Interviewer: This site sets oily and aromatic side chains beside a cluster of glutamates. How does one small binder accommodate both? The target is an addiction module antidote protein of the HigA family, from a Nitrospirota bacterium.

Target sequence: MVTIGHLLEHPGVILKEEFMEPLGISQSRLAREIGVSFVRINEIVRRKRGFTPDTAIRVAKYFGNTPQFWLHWQSNYDLQKTLSAHKKEYRRIPSLDHAVGQ

Starting binder, 83 residues: MSEEYERYKNMLSYLREAFEEAGLSAQDQVEFVVFYRKYMRENGRKGSLHEPKTEEEFEERKELVADFIEKKLEEKAEEEAEQ

Co-folded model of the target and the binder:
């Protein structure tokens, strides 16, 4: 039994506050060095855009962590947000026979 | 400054290597960062995980990582024993 139990921040917050700011990396510098538009970085940091696999690979290469870190963060955030917003709707979905899923 | 502090002062490599050594996943690293940020907020403290400004801060953060990893491994072992 393992869950992200409570509030997950948008991965753009993590990028900004745990990676860029402590290391003195500006949005324009990051965008230039990983080969993406400034707009893409700006929108991620402002919580308007999520991490794609391409962005996750580029950012992970630059900072020395893994693409899976960013993609898991994005996925957990999206899942938590979606479940929260539509809880009653999802509760109504029937399950196919448990024996078939084996 | 110790060689370990100079090598790992931004903590990025330290975290990756520590979790890999323990056989823990990138998901476990996400959970650690969530834990760390909550810990700092609850204690009214500031400072990012990834750039300790002193060797003392580096050692403190190393201990948090180690304690988290130990606890995670204990939880997994207990779950296996109770199946």
């Amino acid at each position: 039994m393992v869950t992200i139990g409570h509030l997950l921040e948008h991965p753009g917050v993590i990028l900004k506050e745990e990676f860029m700011e402590p290391l003195g990396i500006s949005q324009s510098r990051l965008a230039r060095e990983i080969g993406v538009s400034f707009v893409r970085i700006n929108e991620i940091v402002r919580r308007k855009r999520g991490f794609t696999p391409d962005t996750a690979i580029r950012v992970a290469k630059y900072f020395g962590n893994t693409p899976q870190f960013w993609l898991h963060w994005q996925s957990n955030y999206d899942l938590q947000k979606t479940l929260s917003a539509h809880k009653k709707e999802y509760r109504r979905i029937p399950s196919l026979d448990h024996a078939v899923g084996q | 400054m110790s060689e370990e502090y100079e090598r790992y002062k931004n903590m990025l490599s330290y975290l990756r290597e520590a979790f890999e050594e323990a056989g823990l996943s990138a998901q476990d690293q996400v959970e650690f960062v969530v834990f760390y940020r909550k810990y700092m907020r609850e204690n009214g403290r500031k400072g990012s995980l990834h750039e300790p400004k002193t060797e003392e801060e580096f050692e403190e953060r190393k201990e948090l990582v180690a304690d988290f990893i130990e606890k995670k491994l204990e939880e997994k072992a207990e779950e296996e024993a109770e199946q």

Designer: Nonpolar groups generally favor burial, while buried charges need partners. The binder starts with its second helix against the target's F69, H72 and W73 and reaching the acidic E9, E17 and E18. Its first helix and a loop lie by the target's F19 and P22. All structures and outcomes here are computed, not measured.

Interviewer: The first trial makes two replacements in the binder, V30A and S48I. Is that predicted to be an improvement?

Designer: No, a large step backward, with no reliable bound arrangement. V30 lay against the target's F69, H72 and W73, and loop residue S48 against its E18. Alanine may underfill the aromatic patch, or isoleucine may crowd the loop.

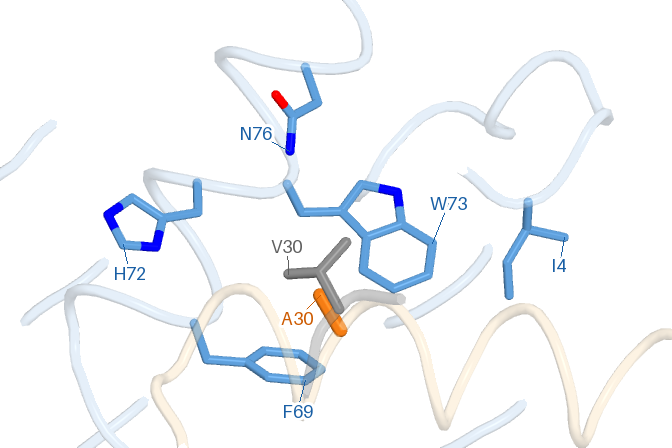
V30A near the target's F69, H72 and W73, with the old side chain gray, the new one orange and target residues blue. In every panel, a dashed line is a polar contact in that particular model; the text goes by what most predictions agree on, which may be fewer bonds.

Interviewer: Do R16Q and R37Y disrupt the modelled association?

Designer: Yes, severely. Position 16 trades a hydrogen bond to the target's G64 backbone for contact with its N65. R37 made salt bridges to the target's E9, E17 and E18 and touched its I14; tyrosine keeps only E18, through contact and a hydrogen bond. The lost charge pairing is a plausible cause, though both replacements remove an arginine.

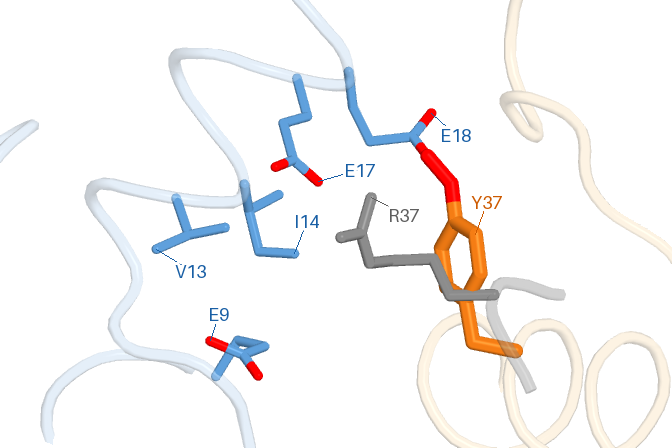
R37Y with the target's E9, I14, E17 and E18.

Interviewer: Does a variant with R37E and E51K lose predicted affinity?

Designer: Yes, affinity is expected to fall. The salt bridges give way to a negative charge beside the target's E18, which probably repels it. In the loop, K51 keeps contact with the target's P22 and adds a hydrogen bond to its backbone, yet the pair still fares worse.

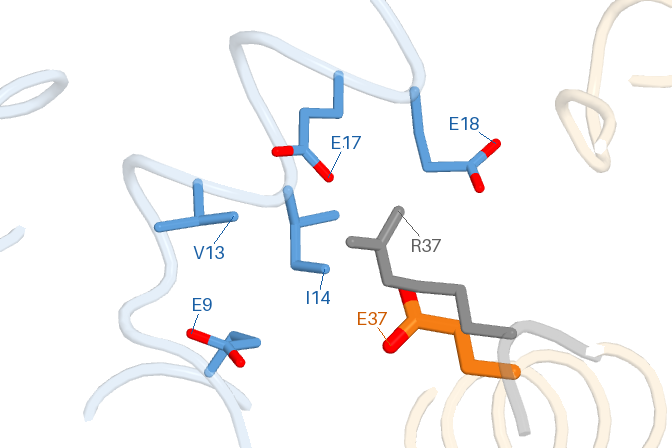
R37E among the target's E9, E17 and E18.

Interviewer: Is N10G expected to bind more tightly than the best design so far?

Designer: No, about as tightly in the prediction. Neither residue at this first-helix position makes lasting contact with the target. The starting design stays.

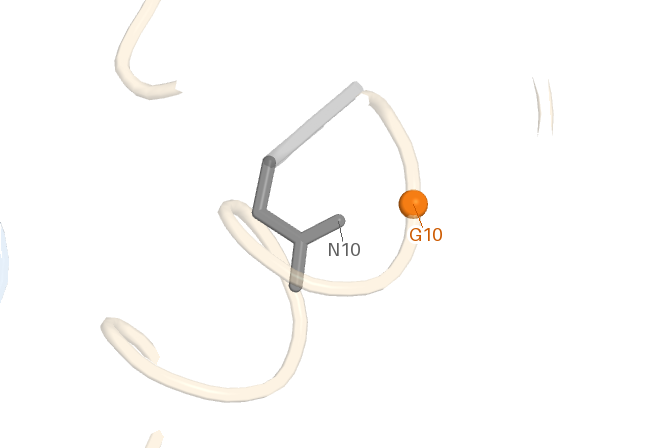
N10G, with the old binder laid onto the new pose and no target residue close enough to draw.

Interviewer: Is R37H alone a predicted improvement?

Designer: No, a major setback, and the binder cannot be placed with confidence. This trial isolates position 37. Histidine is shorter than arginine and mostly uncharged at neutral pH, so it presumably cannot hold the target's glutamates together.

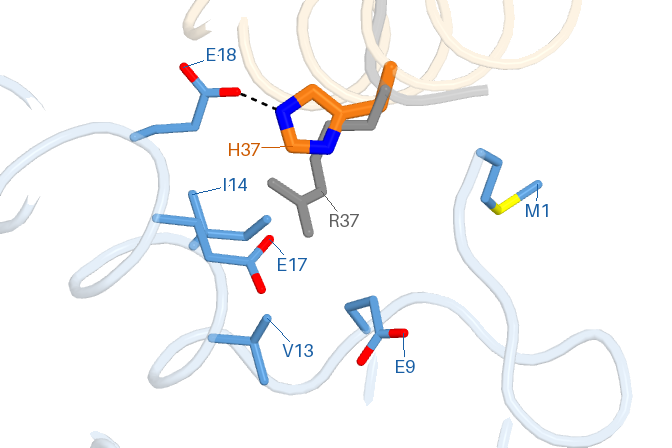
R37H beside the target's E9, I14, E17 and E18.

Interviewer: Are R16Y, R37P and E51H together predicted to disrupt association?

Designer: Yes, badly, leaving no dependable complex to inspect. The original residues engaged the target's G64 backbone, glutamate cluster and P22, respectively. Proline removes a charge and tends to break helices, which makes it a suspect, but the three effects cannot be separated.

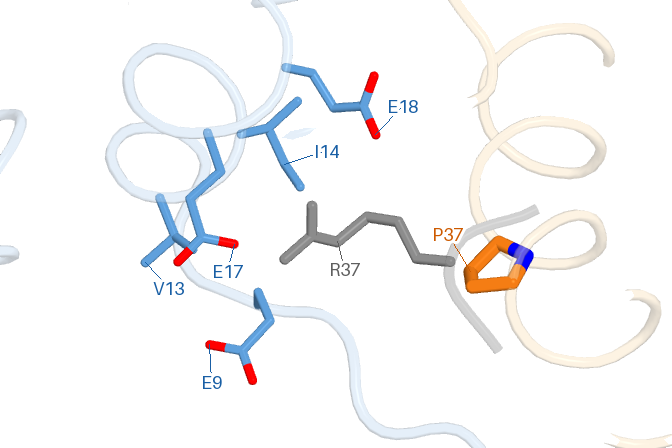
R37P near the target's E9, E17 and E18.

Interviewer: Does Y8F lose affinity in the model?

Designer: No, it makes a large predicted gain and becomes the best design so far. Tyrosine in the first helix had no persistent target contact, whereas phenylalanine settles against the target's F19 and L23. Without a hydroxyl that needs water or a polar partner, the ring probably enters this oily patch more easily.

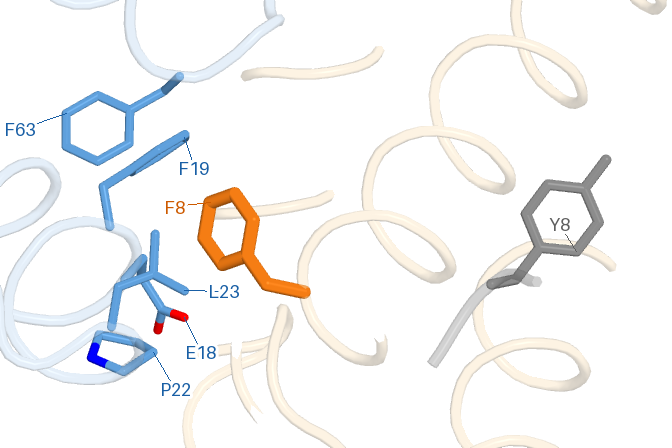
Y8F by the target's F19, L23 and F63, with the old binder laid onto the new pose.

Interviewer: With F8 in place, do A26H, K38H and K72Y give tighter predicted binding?

Designer: No, predicted binding is weaker. H26 extends alanine's contact with the target's Q68 to its T66 and H72, while the binder's Q27 loses that H72. H38 still meets the target's H6, and binder position 72, in the third helix, stays off the interface. Crowding at 26 is possible but unproven.

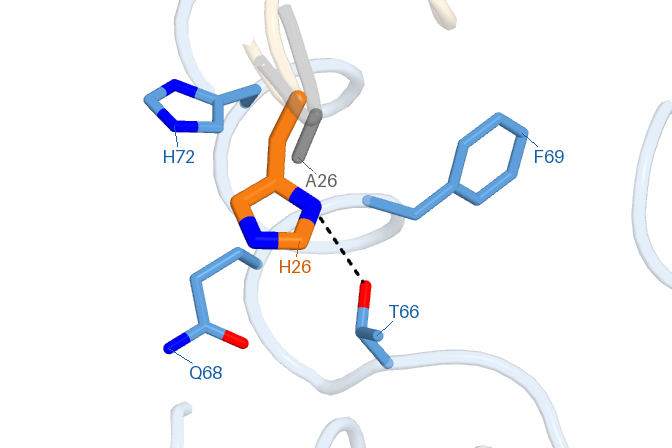
A26H with the target's T66, Q68 and H72.

Interviewer: Are Q29E and E51Q computed to improve on the best design so far?

Designer: Yes, and both carry forward. Position 29 only grazes the target's F69 before and after. Q51 keeps the target's P22 contact and gains a hydrogen bond to its backbone, something an amide can donate and a carboxylate cannot. The binder's R16 and R37 also add contact with the target's N65 and E18, respectively. Neither replacement can take sole credit.

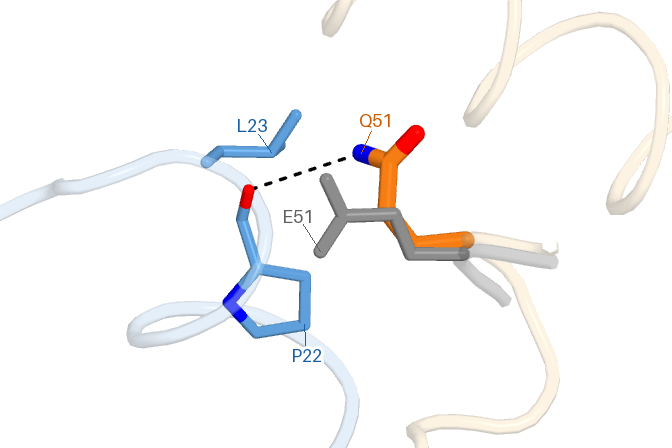
E51Q beside the target's P22 and L23.

Interviewer: Do E29L and R37L disrupt the predicted association?

Designer: Yes, greatly. L29 sits more firmly on the target's F69, but L37 gives up the salt bridges and merely brushes the target's I14, E18 and W73. The binder's R41 also loses its bridge to the target's E9. Nonpolar contact seems a poor substitute for charge pairing here.

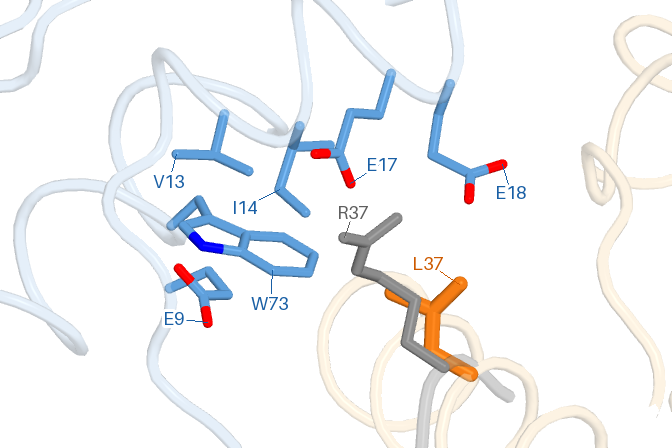
R37L near the target's I14, E18 and W73.

Interviewer: Do E4A, S48A and H50L cost any predicted affinity?

Designer: No, they raise it in the model, and this becomes the best design so far. A4 still skims the target's P22 and L23, A48 still meets its E18 and P22, and L50 takes histidine's place on its F19. Less polar side chains may suit this largely oily surface, but the nearly unchanged contacts do not explain the gain.

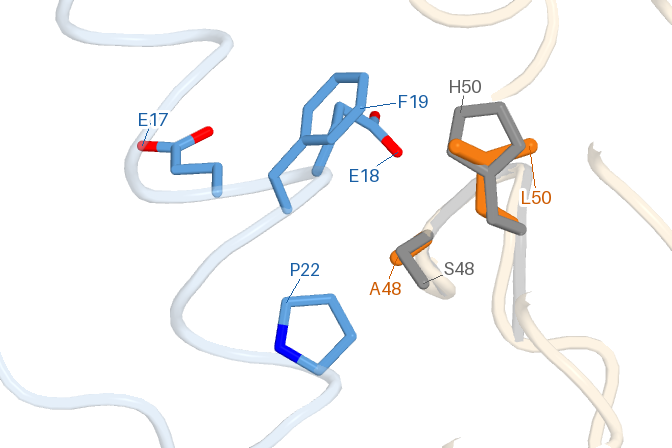
S48A and H50L against the target's E18, F19 and P22.

Interviewer: Does R16K bind more tightly in the prediction?

Designer: No, predicted binding is about level, so arginine stays. Lysine preserves the hydrogen bond to the target's G64 backbone and drops the contact with its N65. Either long, positive donor appears adequate.

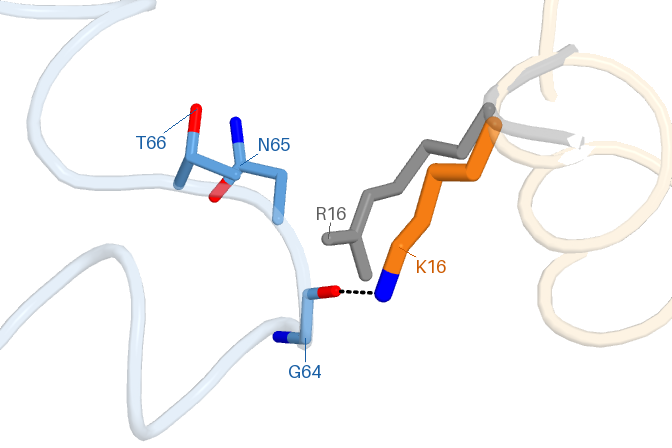
R16K with the target's G64 and N65.

Interviewer: Would A26L with L50N be a predicted improvement?

Designer: No, a big step back. L26 reaches past the target's Q68 to its H72, and the binder's Q27 and V30 both lose that histidine. N50 only skirts the target's E18 and F19, where leucine rested on F19. Crowding in the helix, lost nonpolar contact in the loop, or both could be responsible.

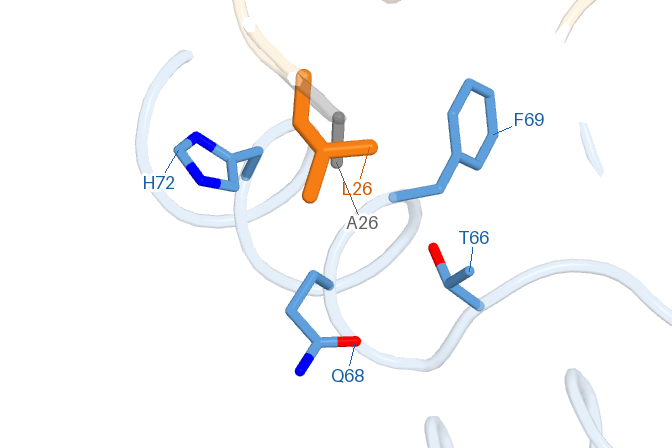
A26L near the target's Q68 and H72.

Interviewer: Does Q27L disrupt the computed association?

Designer: No, it is essentially unaffected, and Q27 is retained. Leucine still touches the target's H72 but cannot hydrogen bond to its N76, and the binder's V30 slips off H72. That hydrogen bond looks dispensable.

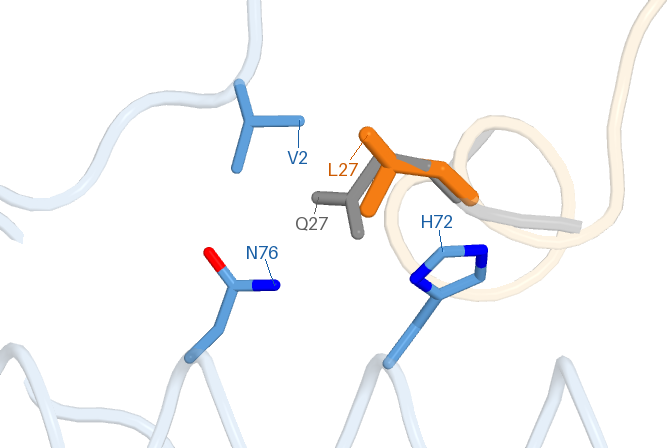
Q27L beside the target's H72 and N76.

Interviewer: Is F8V expected to lose affinity?

Designer: Yes, predicted affinity drops. Phenylalanine by now spans the target's F19, L23 and F63, and valine reaches only L23. The binder's Y5 picks up contact with the target's L23, and Q51 regains its bond to the target's P22 backbone, without making up the loss. This patch apparently needs size as well as oiliness.

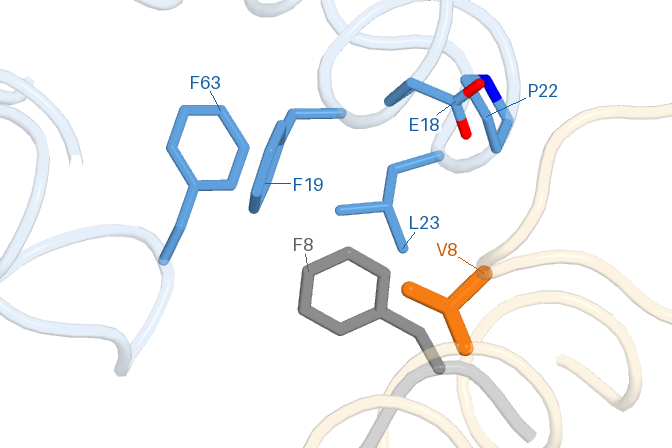
F8V facing the target's F19, L23 and F63.

Interviewer: Do F8S, A26D and Q51L tighten the modelled binding?

Designer: No, it is predicted to be far weaker. S8 hardly reaches the target's P22 and L23 and abandons its F19 and F63. D26 adds a hydrogen bond to the target's T66, the binder's V30 loses the target's H72, and L51 keeps the target's P22. Losing the ring probably contributes, given the valine result, though the others may too.

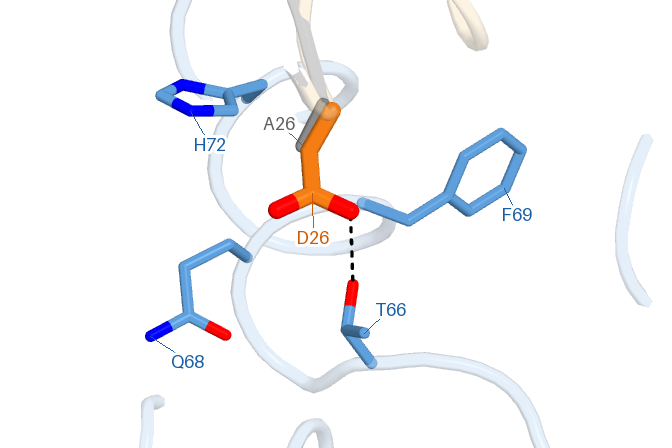
A26D with the target's T66, Q68 and H72.

Interviewer: Is R41L predicted to be better than the best design so far?

Designer: No, roughly equal, so it is not adopted. The salt bridge to the target's E9 disappears, and leucine finds no regular partner. This second-helix arginine pairs with just one glutamate, which the binder's R37 also reaches, and that may be why it is expendable.

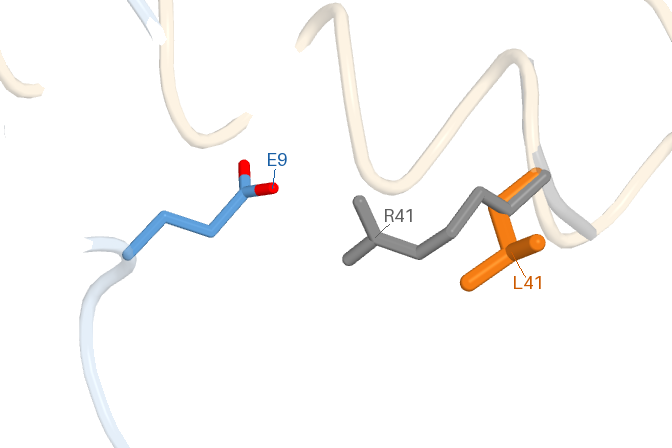
R41L and the target's E9.

Interviewer: Do R37E, L50K and Q51I disrupt association in the model?

Designer: Yes, drastically, and no credible bound structure emerges. Glutamate replaces the partner of the target's acidic cluster, lysine puts a charge where leucine met its F19, and isoleucine removes the amide beside its P22. Charge repulsion is a likely contributor, but all three could matter.

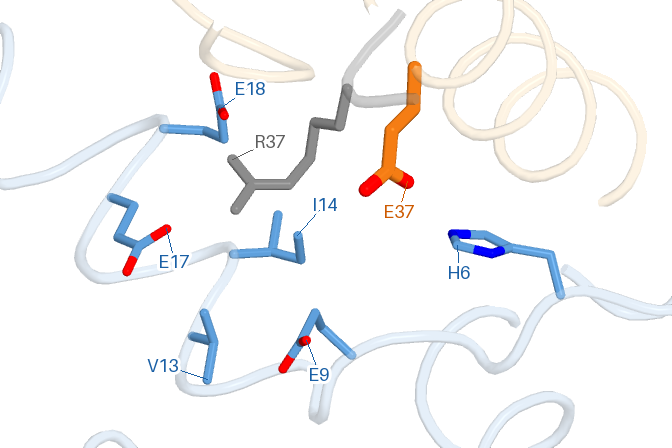
R37E near the target's E9, I14, E17 and E18.

Interviewer: Which design comes out best overall?

Designer: The one carrying E4A, Y8F, Q29E, S48A, H50L and E51Q. It is predicted to bind far better than the start, with a confidently modelled interface.

Its sequence is: MSEAYERFKNMLSYLREAFEEAGLSAQDEVEFVVFYRKYMRENGRKGALLQPKTEEEFEERKELVADFIEKKLEEKAEEEAEQ

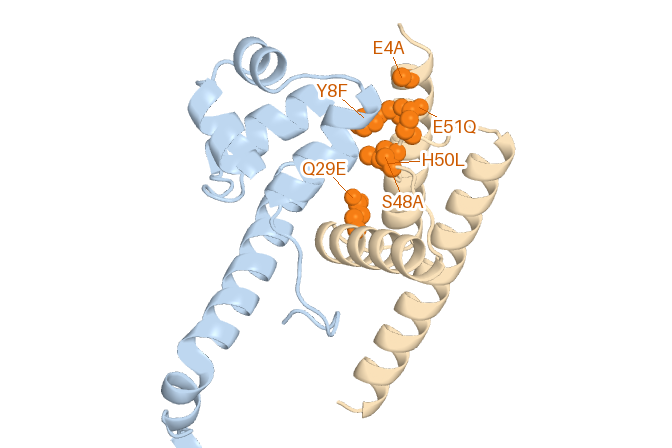
The whole final complex, with the target pale blue, the binder pale orange and side chains that differ from the start as orange spheres.

Interviewer: So what does this target want from a binder?

Designer: The predictions most clearly favor two things: arginine at binder position 37, pairing with the target's E9, E17 and E18, and phenylalanine at 8, covering its F19, L23 and F63. Every variant lacking R37 fares worse, and both tyrosine and valine fall short at 8.

With less certainty, they favor keeping the binder's V30, V33 and V34 on the aromatic patch around the target's W73, and a small residue at 26. In the binder's loop, they favor alanine at 48, leucine at 50 against the target's F19, and glutamine at 51 beside its P22. That evidence comes from combined replacements or from contacts alone.

Binder position 16 accepts arginine or lysine for the target's G64 backbone, and 10, 27 and 41 each tolerate the replacement tried. The predictions argue against a neutral or acidic residue at 37, a small or hydroxyl-bearing one at 8 and, more tentatively, added bulk at 26 or asparagine or lysine at 50.